# Minibinder design against a DUF4738 domain-containing protein

The target is a DUF4738 domain-containing protein from Flavobacteriaceae.

Target sequence: MFSFKKHLPLLFLLLAIALSSCDGRDKKHRTTQQDLIENKALDTFSDVVTYFPEKYTQVVTDTILSNGFEVKINTSTDMKNSVLNAFKVDTTNHKHYYRDLISKIEVSKNGQIILSEVIGKPFFLKFDNTLEDYFKISNLTGVWLDEKSALTKDEIFIYILFNKPETDYSYLYKMIINNQGEYSIKEIEEVD

Starting binder sequence: MEDISFEAVAAMDEEEIEELLSQVDNPQQFFYYLLDQASGESDSSDLERLQRIYIRYIFKRRRR

Predicted complex (target, then binder):
Amino acid sequence: MFSFKKHLPLLFLLLAIALSSCDGRDKKHRTTQQDLIENKALDTFSDVVTYFPEKYTQVVTDTILSNGFEVKINTSTDMKNSVLNAFKVDTTNHKHYYRDLISKIEVSKNGQIILSEVIGKPFFLKFDNTLEDYFKISNLTGVWLDEKSALTKDEIFIYILFNKPETDYSYLYKMIINNQGEYSIKEIEEVD
Amino acid sequence: MEDISFEAVAAMDEEEIEELLSQVDNPQQFFYYLLDQASGESDSSDLERLQRIYIRYIFKRRRR
């Protein structure tokens, strides 16, 4: 059943996306170059501006673990701040704005909130101010609960990833939170 | 590949999503494109799952 339902919506959605978004990779290789040349007299100095993401987005975790922790993580788009990646294709300037993300973490035990934090660049700069230069070119990419946290008696683990857009230059952090809402953060090189 | 909708990707298992991500030229832009498509109308559990799979994917491919 899933296969047939997936096929039908997929075909219609793919067609709609192709018509509206103009997938840049395929269009860039052939059509973009020709379009730029033919439209040069009409729009010669226009920048092409693209946002990632374009819209306000939220990704929400709301989980009760078997060890009694309740974890809410709301990672949302900061619509006011972005990292710019600018480049030229033929005679057209492209500006890619990668929007910052901010993550709100709320941890509860026995119906009582034991930790409430806003995770983002300001939070980490208090922790390590040597990140300032890196944060000018990178974004929070994600915050996620380690499902293996449920196997512990009295701790949970949250991973926090920062990444320089369009590169593999990343910092990964592990946040360890105990029953009292006390936490530590360490940079790690591999996910367990 | 680039024409796949959020609904279609959300229905895939993790191995299928990882294979798809390996075939696109820019997985980061593709993921944000899917986020845009999903904003305001999608099941939040699908978004959480997709984000988690994407983040694990880019981190596994990381070079230092």

Every structure and effect reported here rests on a computed prediction of the interface, not on measurement.

1. The first candidate swaps binder glutamate 2 to aspartate, at a loop position with no consistent target contact. The predicted effect is affinity-neutral, so the starting design remains the running best. Asp2 finds no partner either, although the pose shifts and binder Arg56 loses its salt bridge to target Glu147.

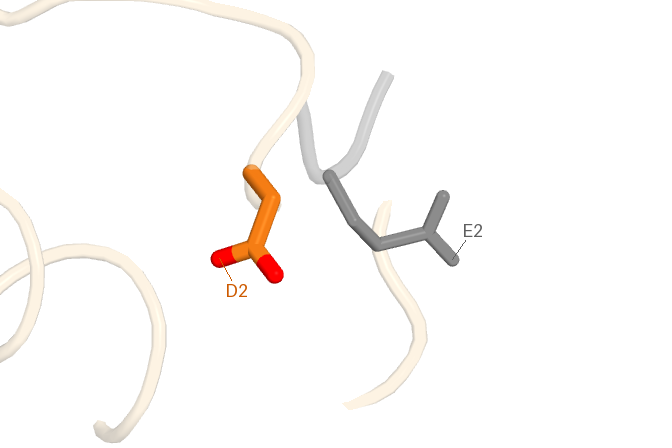
Glutamate 2 to aspartate, with the old binder laid onto the new pose, the old side chain gray and the new orange; target residues, blue in close-ups, are too distant to appear. Throughout, dashed lines are the polar contacts of just the one model drawn; some don't hold up in repeat predictions, and the text doesn't count them.

2. Binder aspartate 3, a loop residue that grazes target Leu14, Ile17 and Ala18, goes to leucine. With this swap in place, the modelled binder appears to match the running best, which stays. The pose moves and Leu3 has no lasting contact, so its hydrophobic surface probably goes unused.

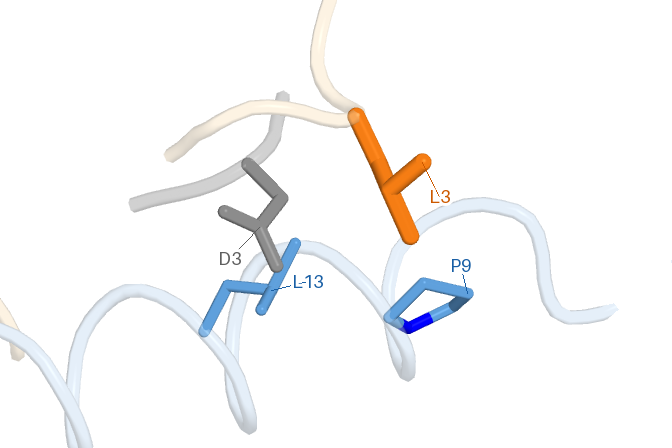
Aspartate 3 to leucine near target Pro9 and Leu13, with the old binder laid onto the new pose.

3. Binder isoleucine 55, in helix 4 against target Gly142 and Trp144, goes to serine. Introduced into the running best, the swap produces a large predicted gain in binding and is carried forward. Ser55 keeps the Trp144 contact in a shifted pose. Binder Gln51 now meets target Gly142 and hydrogen-bonds to the Val143 backbone, and binder Ile58 reaches target Asn163, while binder Glu48 loses its hydrogen bond to target Thr61. The smaller side chain probably lets the helix settle better against these strands.

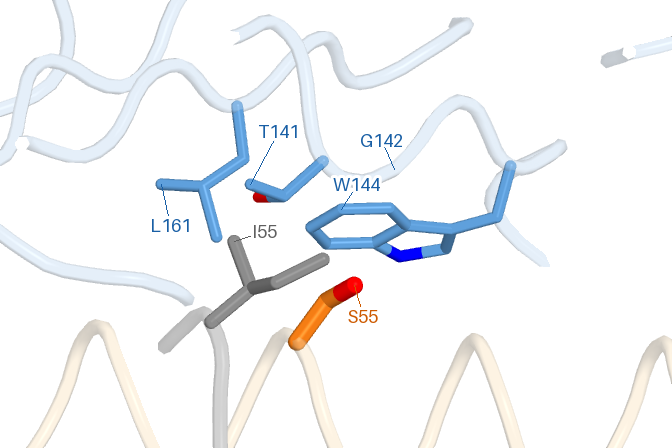
Isoleucine 55 to serine, with target Thr141, Gly142, Trp144 and Leu161.

4. This candidate pairs binder leucine 35 to valine, in helix 3, with serine 44 to glutamine, in helix 4. Leu35 only brushes target Thr57 and Val59, and Ser44 brushes target Val60. The pair is predicted to be affinity-enhancing, and both swaps are kept. Val35 rests on Thr57, while Gln44 lies against Val60 and hydrogen-bonds to the target backbone at Gln58 and Val60. Binder Tyr54 also gains target Thr141. Glutamine's longer reach may help, but neither swap is tested alone.

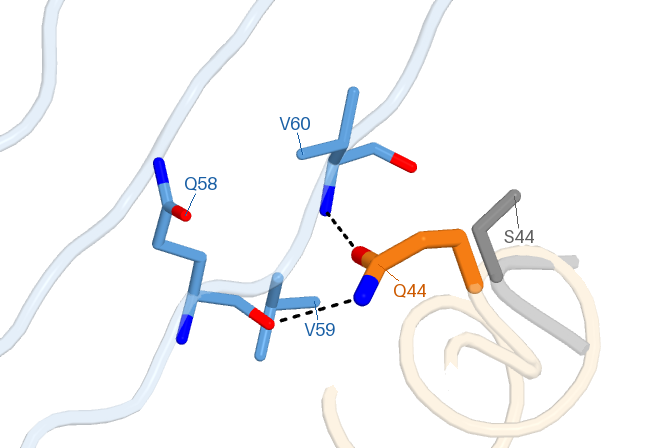
Serine 44 to glutamine, with target Gln58, Val59 and Val60.

5. Binder arginine 61, in helix 4 and in marginal contact with target Asp168, goes to lysine. With lysine in place, the binder is expected to match the running best, and the swap is set aside. Lys61 keeps the positive charge and the faint contact, which likely explains the tie.

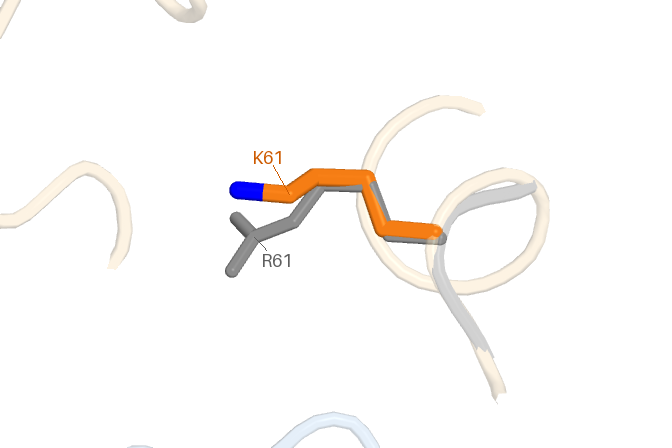
Arginine 61 to lysine, with no target residue near enough to draw.

6. Binder serine 39 goes to alanine and arginine 52 to lysine. Ser39 skims target Lys55 from a loop, and Arg52 lies on target Trp144 from helix 4. Together the swaps produce no net change in predicted binding, and neither is kept. Ala39 settles against Lys55, and Lys52 retains Trp144 while forming a salt bridge to target Glu147. Binder Tyr54 leaves target Thr141, which may offset these gains.

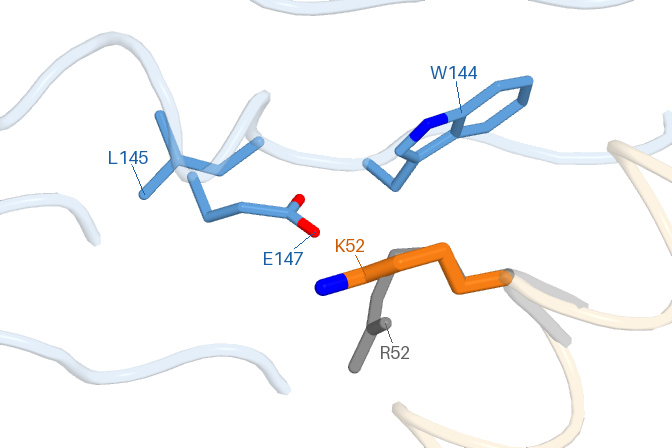
Arginine 52 to lysine, with target Trp144, Leu145 and Glu147.

7. Binder serine 55, resting on target Trp144, goes to tryptophan. The swap is computed to be strongly affinity-reducing, so serine stays. Trp55 contacts target Thr141, Gly142, Trp144 and Leu161 and hydrogen-bonds to the Thr141 backbone. However, binder Gln51 loses target Gly142 and Val143, and binder Tyr54 loses Thr141. Since serine also outperforms isoleucine, bulk here probably keeps neighboring residues from seating, however well the large side chain itself packs.

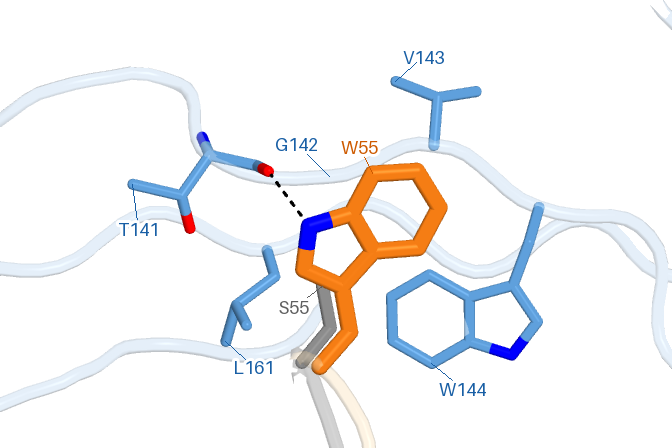
Serine 55 to tryptophan, with target Thr141, Gly142, Val143, Trp144 and Leu161.

8. Binder valine 35, on target Thr57, goes to histidine, and binder arginine 52, on target Trp144, goes to phenylalanine. With both in place, the binder is predicted to fall far below the running best, and they are dropped. Each keeps its partner, and His35 adds a hydrogen bond to Thr57. Yet binder Gln44 stops packing against target Val60, and binder Gln51 leaves target Val59 and Gly142. The rigid rings may disturb the fit, or the lost charge may matter; the swaps cannot be separated.

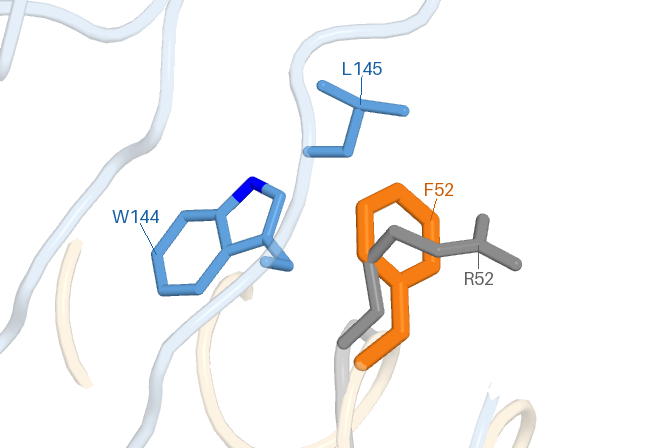
Arginine 52 to phenylalanine, with target Trp144 and Leu145.

9. Binder glutamine 29 goes to glutamate and phenylalanine 59 to leucine. From helix 3, Gln29 lies against target Phe52 and Tyr98 and hydrogen-bonds to His96, Tyr98 and Glu166. From helix 4, Phe59 covers target Leu161, Leu172, Glu190 and Val191. The pair produces a predicted loss in binding and is not kept. Glu29 retains only Phe52, while Leu59 trades Glu190 and Val191 for target Trp144. Repulsion from Glu166, thinner cover of the hydrophobic patch, or both could be responsible.

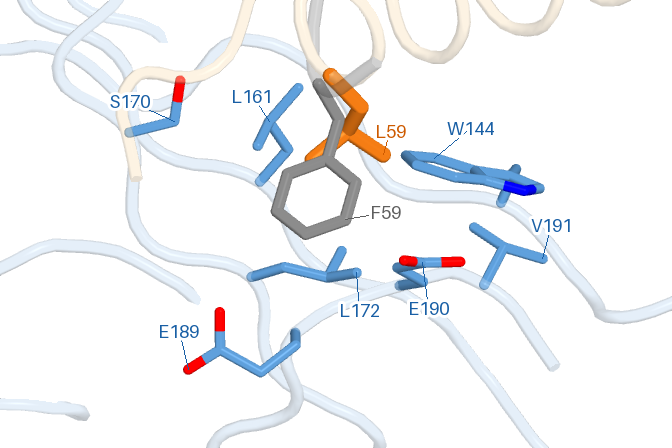
Phenylalanine 59 to leucine, with target residues including Trp144, Leu161, Leu172 and Val191.

10. Binder glutamine 28 goes to alanine. In helix 3, Gln28 contacts target Tyr98 and Pro165 and hydrogen-bonds to the Glu166 backbone. The prediction is affinity-enhancing, and the candidate becomes the running best. Ala28 hardly reaches the target, but binder Asn26 now meets and hydrogen-bonds to Glu166, and binder Tyr32 packs against Tyr98. Trimming the side chain plausibly gives these neighbors room.

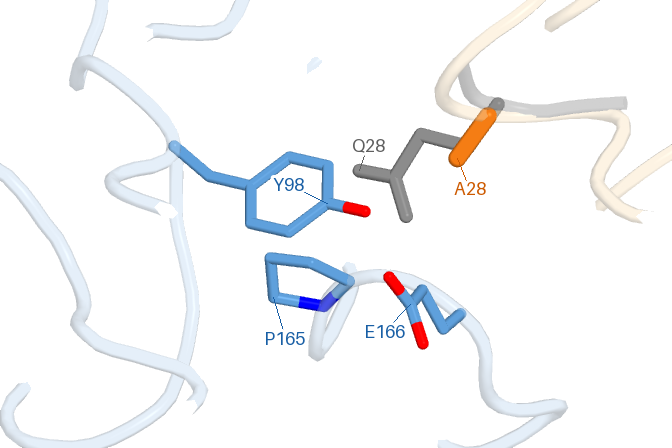
Glutamine 28 to alanine, with target Tyr98, Pro165 and Glu166.

11. Binder glutamate 2, still without a regular target partner, again goes to aspartate. With it in place, the modelled binder appears level with the running best, so glutamate stays. Asp2 also remains unengaged, suggesting that this loop position contributes little.

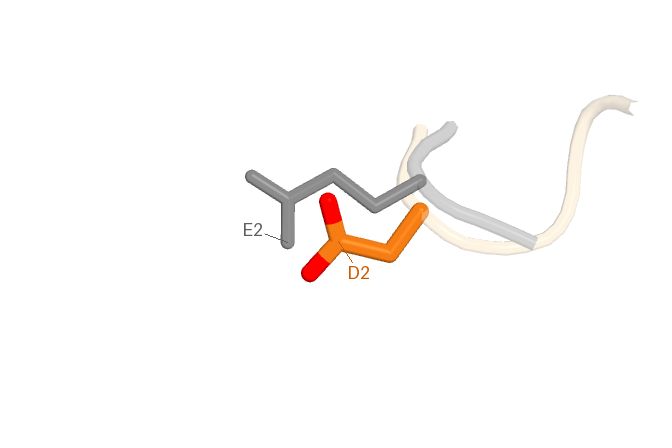
Glutamate 2 to aspartate, with no target residue within drawing distance.

12. Binder glutamine 51, in helix 4 against target Val59 and Gly142, goes to methionine. Introduced into the running best, it produces no net change in computed binding and is not adopted. Met51 keeps both contacts and adds target Thr75. A long, flexible side chain seems to serve here with or without an amide.

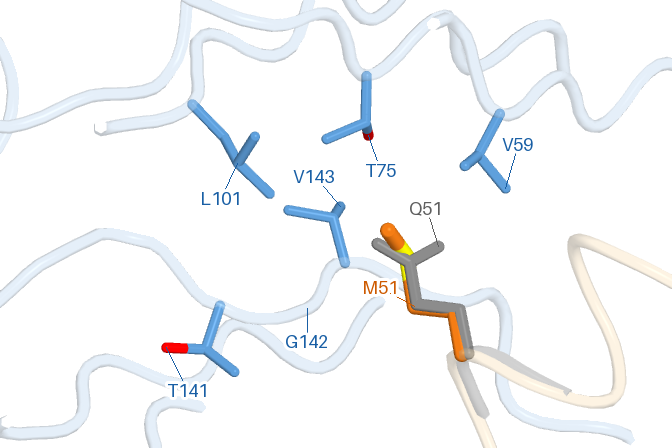
Glutamine 51 to methionine, with target residues including Val59, Thr75 and Gly142.

13. Binder glycine 40, a loop residue with no persistent target contact, goes to aspartate. The swap is predicted to be affinity-neutral and is left out. Asp40 does not engage the target either, so its charge presumably has little to act on.

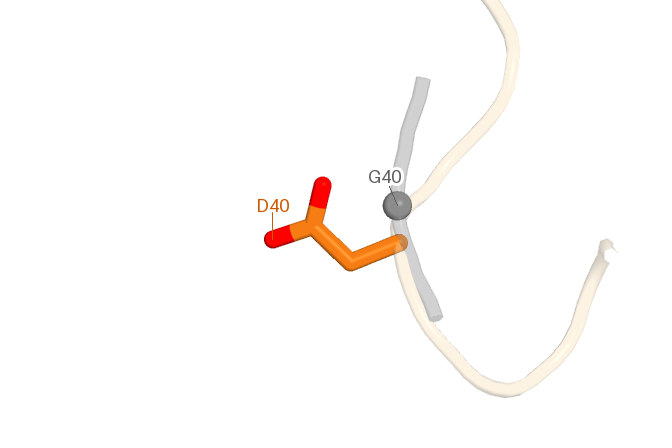
Glycine 40 to aspartate, with no target residue close enough to show.

14. Binder isoleucine 58, in helix 4 against target Leu161 and Asn163, goes to leucine. With leucine in place, predicted binding matches the running best, which is unchanged. Leu58 holds the same partners, as might be expected from an equally sized hydrophobic residue. Elsewhere, binder Arg62 gains target Ser170, while binder Arg63 loses its salt bridge to target Asp168.

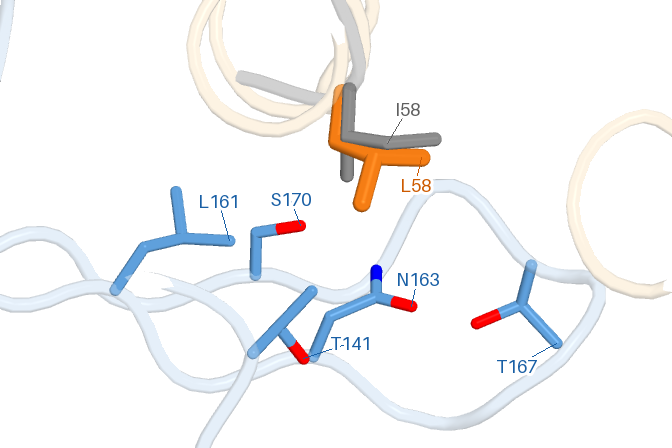
Isoleucine 58 to leucine, with target residues including Leu161, Asn163 and Ser170.

15. Binder isoleucine 58 goes to glutamine and arginine 63 to tyrosine. Ile58 sits on target Leu161 and Asn163, while Arg63, in the terminal loop, holds target Asp168 through packing, a salt bridge and a backbone hydrogen bond. The pair produces a loss in modelled binding and is discarded. Gln58 keeps both partners and hydrogen-bonds to Asn163, but Tyr63 disengages and binder Arg62 releases target Glu189. A loosened tail is a plausible cause, though added polarity at position 58 may contribute.

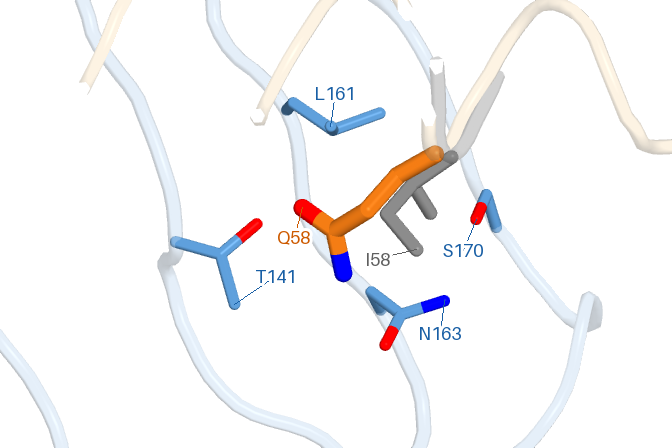
Isoleucine 58 to glutamine, with target Thr141, Leu161, Asn163 and Ser170.

16. Binder leucine 47, in helix 4 against target Val59, goes to lysine. The computed effect is affinity-neutral, and leucine stays. Lys47 still lies on Val59, probably because its hydrocarbon stem can stand in for leucine.

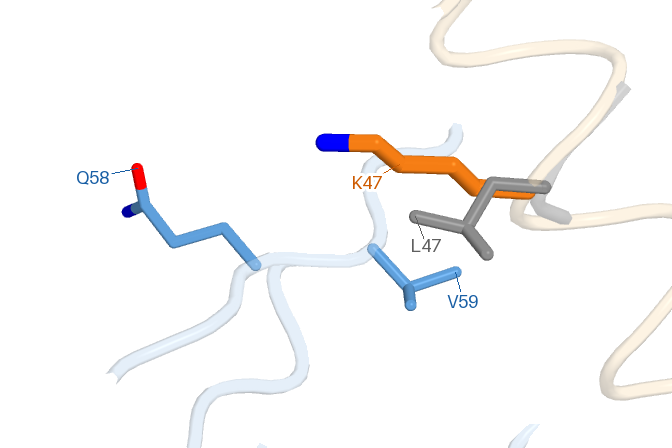
Leucine 47 to lysine, with target Gln58 and Val59.

17. Binder glutamate 48, also in helix 4 against target Val59, goes to glutamine. With this swap, the binder is expected to equal the running best, which is retained. Gln48 only grazes target Val59, Val60 and Thr61, suggesting that neither the charge nor close packing matters much here.

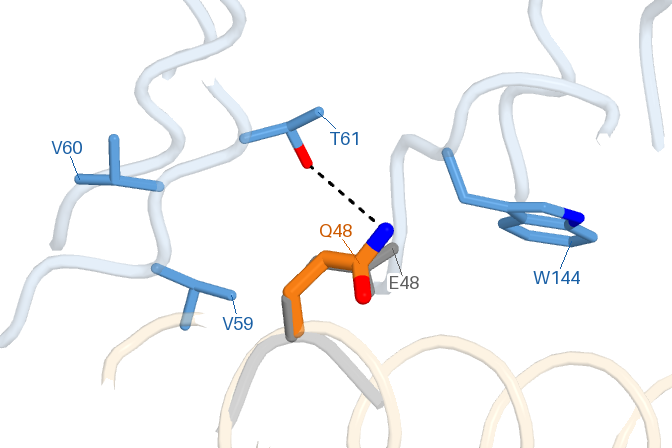
Glutamate 48 to glutamine, with target Val59, Val60, Thr61 and Trp144.

18. Binder glutamine 29 goes to isoleucine and arginine 56 to leucine. Gln29 contacts target Phe52 and hydrogen-bonds to His96, Tyr98 and Glu166, while Arg56, in helix 4, now only skims target Trp144 and Glu147. The pair produces no net change in predicted binding and is not carried forward. Ile29 keeps only Phe52, and Leu56 packs against target Trp144 and Val191. New hydrophobic contact may balance the lost hydrogen bonds, or those bonds may be worth little.

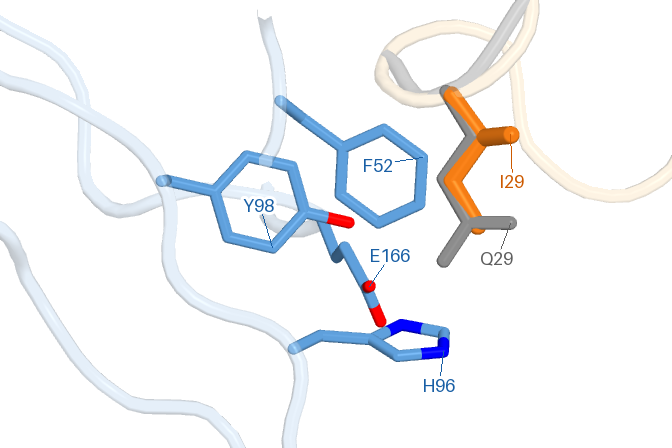
Glutamine 29 to isoleucine, with target Phe52, His96, Tyr98 and Glu166.

The overall best is candidate 10, carrying isoleucine 55 to serine, leucine 35 to valine, serine 44 to glutamine and glutamine 28 to alanine. It is predicted to bind far better than the starting design, with a confidently modelled interface.

Final binder sequence: MEDISFEAVAAMDEEEIEELLSQVDNPAQFFYYLVDQASGESDQSDLERLQRIYSRYIFKRRRR

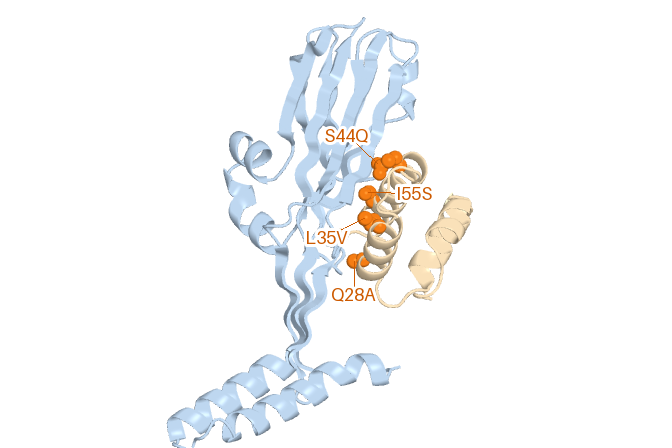
The whole final complex, with the target pale blue, the binder pale orange and side chains that differ from the start as orange spheres.

The predictions favor a binder that lays helices 3 and 4 against the target's strands and adjoining loops. The clearest preferences are for small side chains: serine at binder position 55, beside target Trp144, and alanine at 28, near target Tyr98 and Glu166. Both appear to help by letting neighbors engage. Binder Val35 and Gln44 are favored as a pair, offering compact packing on target Thr57 and a hydrogen bond to the target's Val60 backbone.

The favored interface also places hydrophobic binder Ile58 and Phe59 on the patch around target Leu161, and binder Arg52, Arg62 and Arg63 at target Glu147, the Glu189 backbone and Asp168, respectively. Their individual importance is uncertain, because the losses involving these positions come from paired swaps and Arg62 is never varied. Also untested are binder Tyr32, against target Phe52, Pro53 and Tyr98, and binder Asp36, bonded to the target backbone at Glu54 and Lys55.

Binder positions 2, 3, 40, 47, 48, 51 and 61 tolerate the swaps tried without gaining from them, and 58 accepts leucine. The predictions argue most firmly against bulk at 55. They also disfavor rings at 35 and 52 together, an acid at 29 combined with a smaller residue at 59, and a polar residue at 58 combined with the loss of Arg63.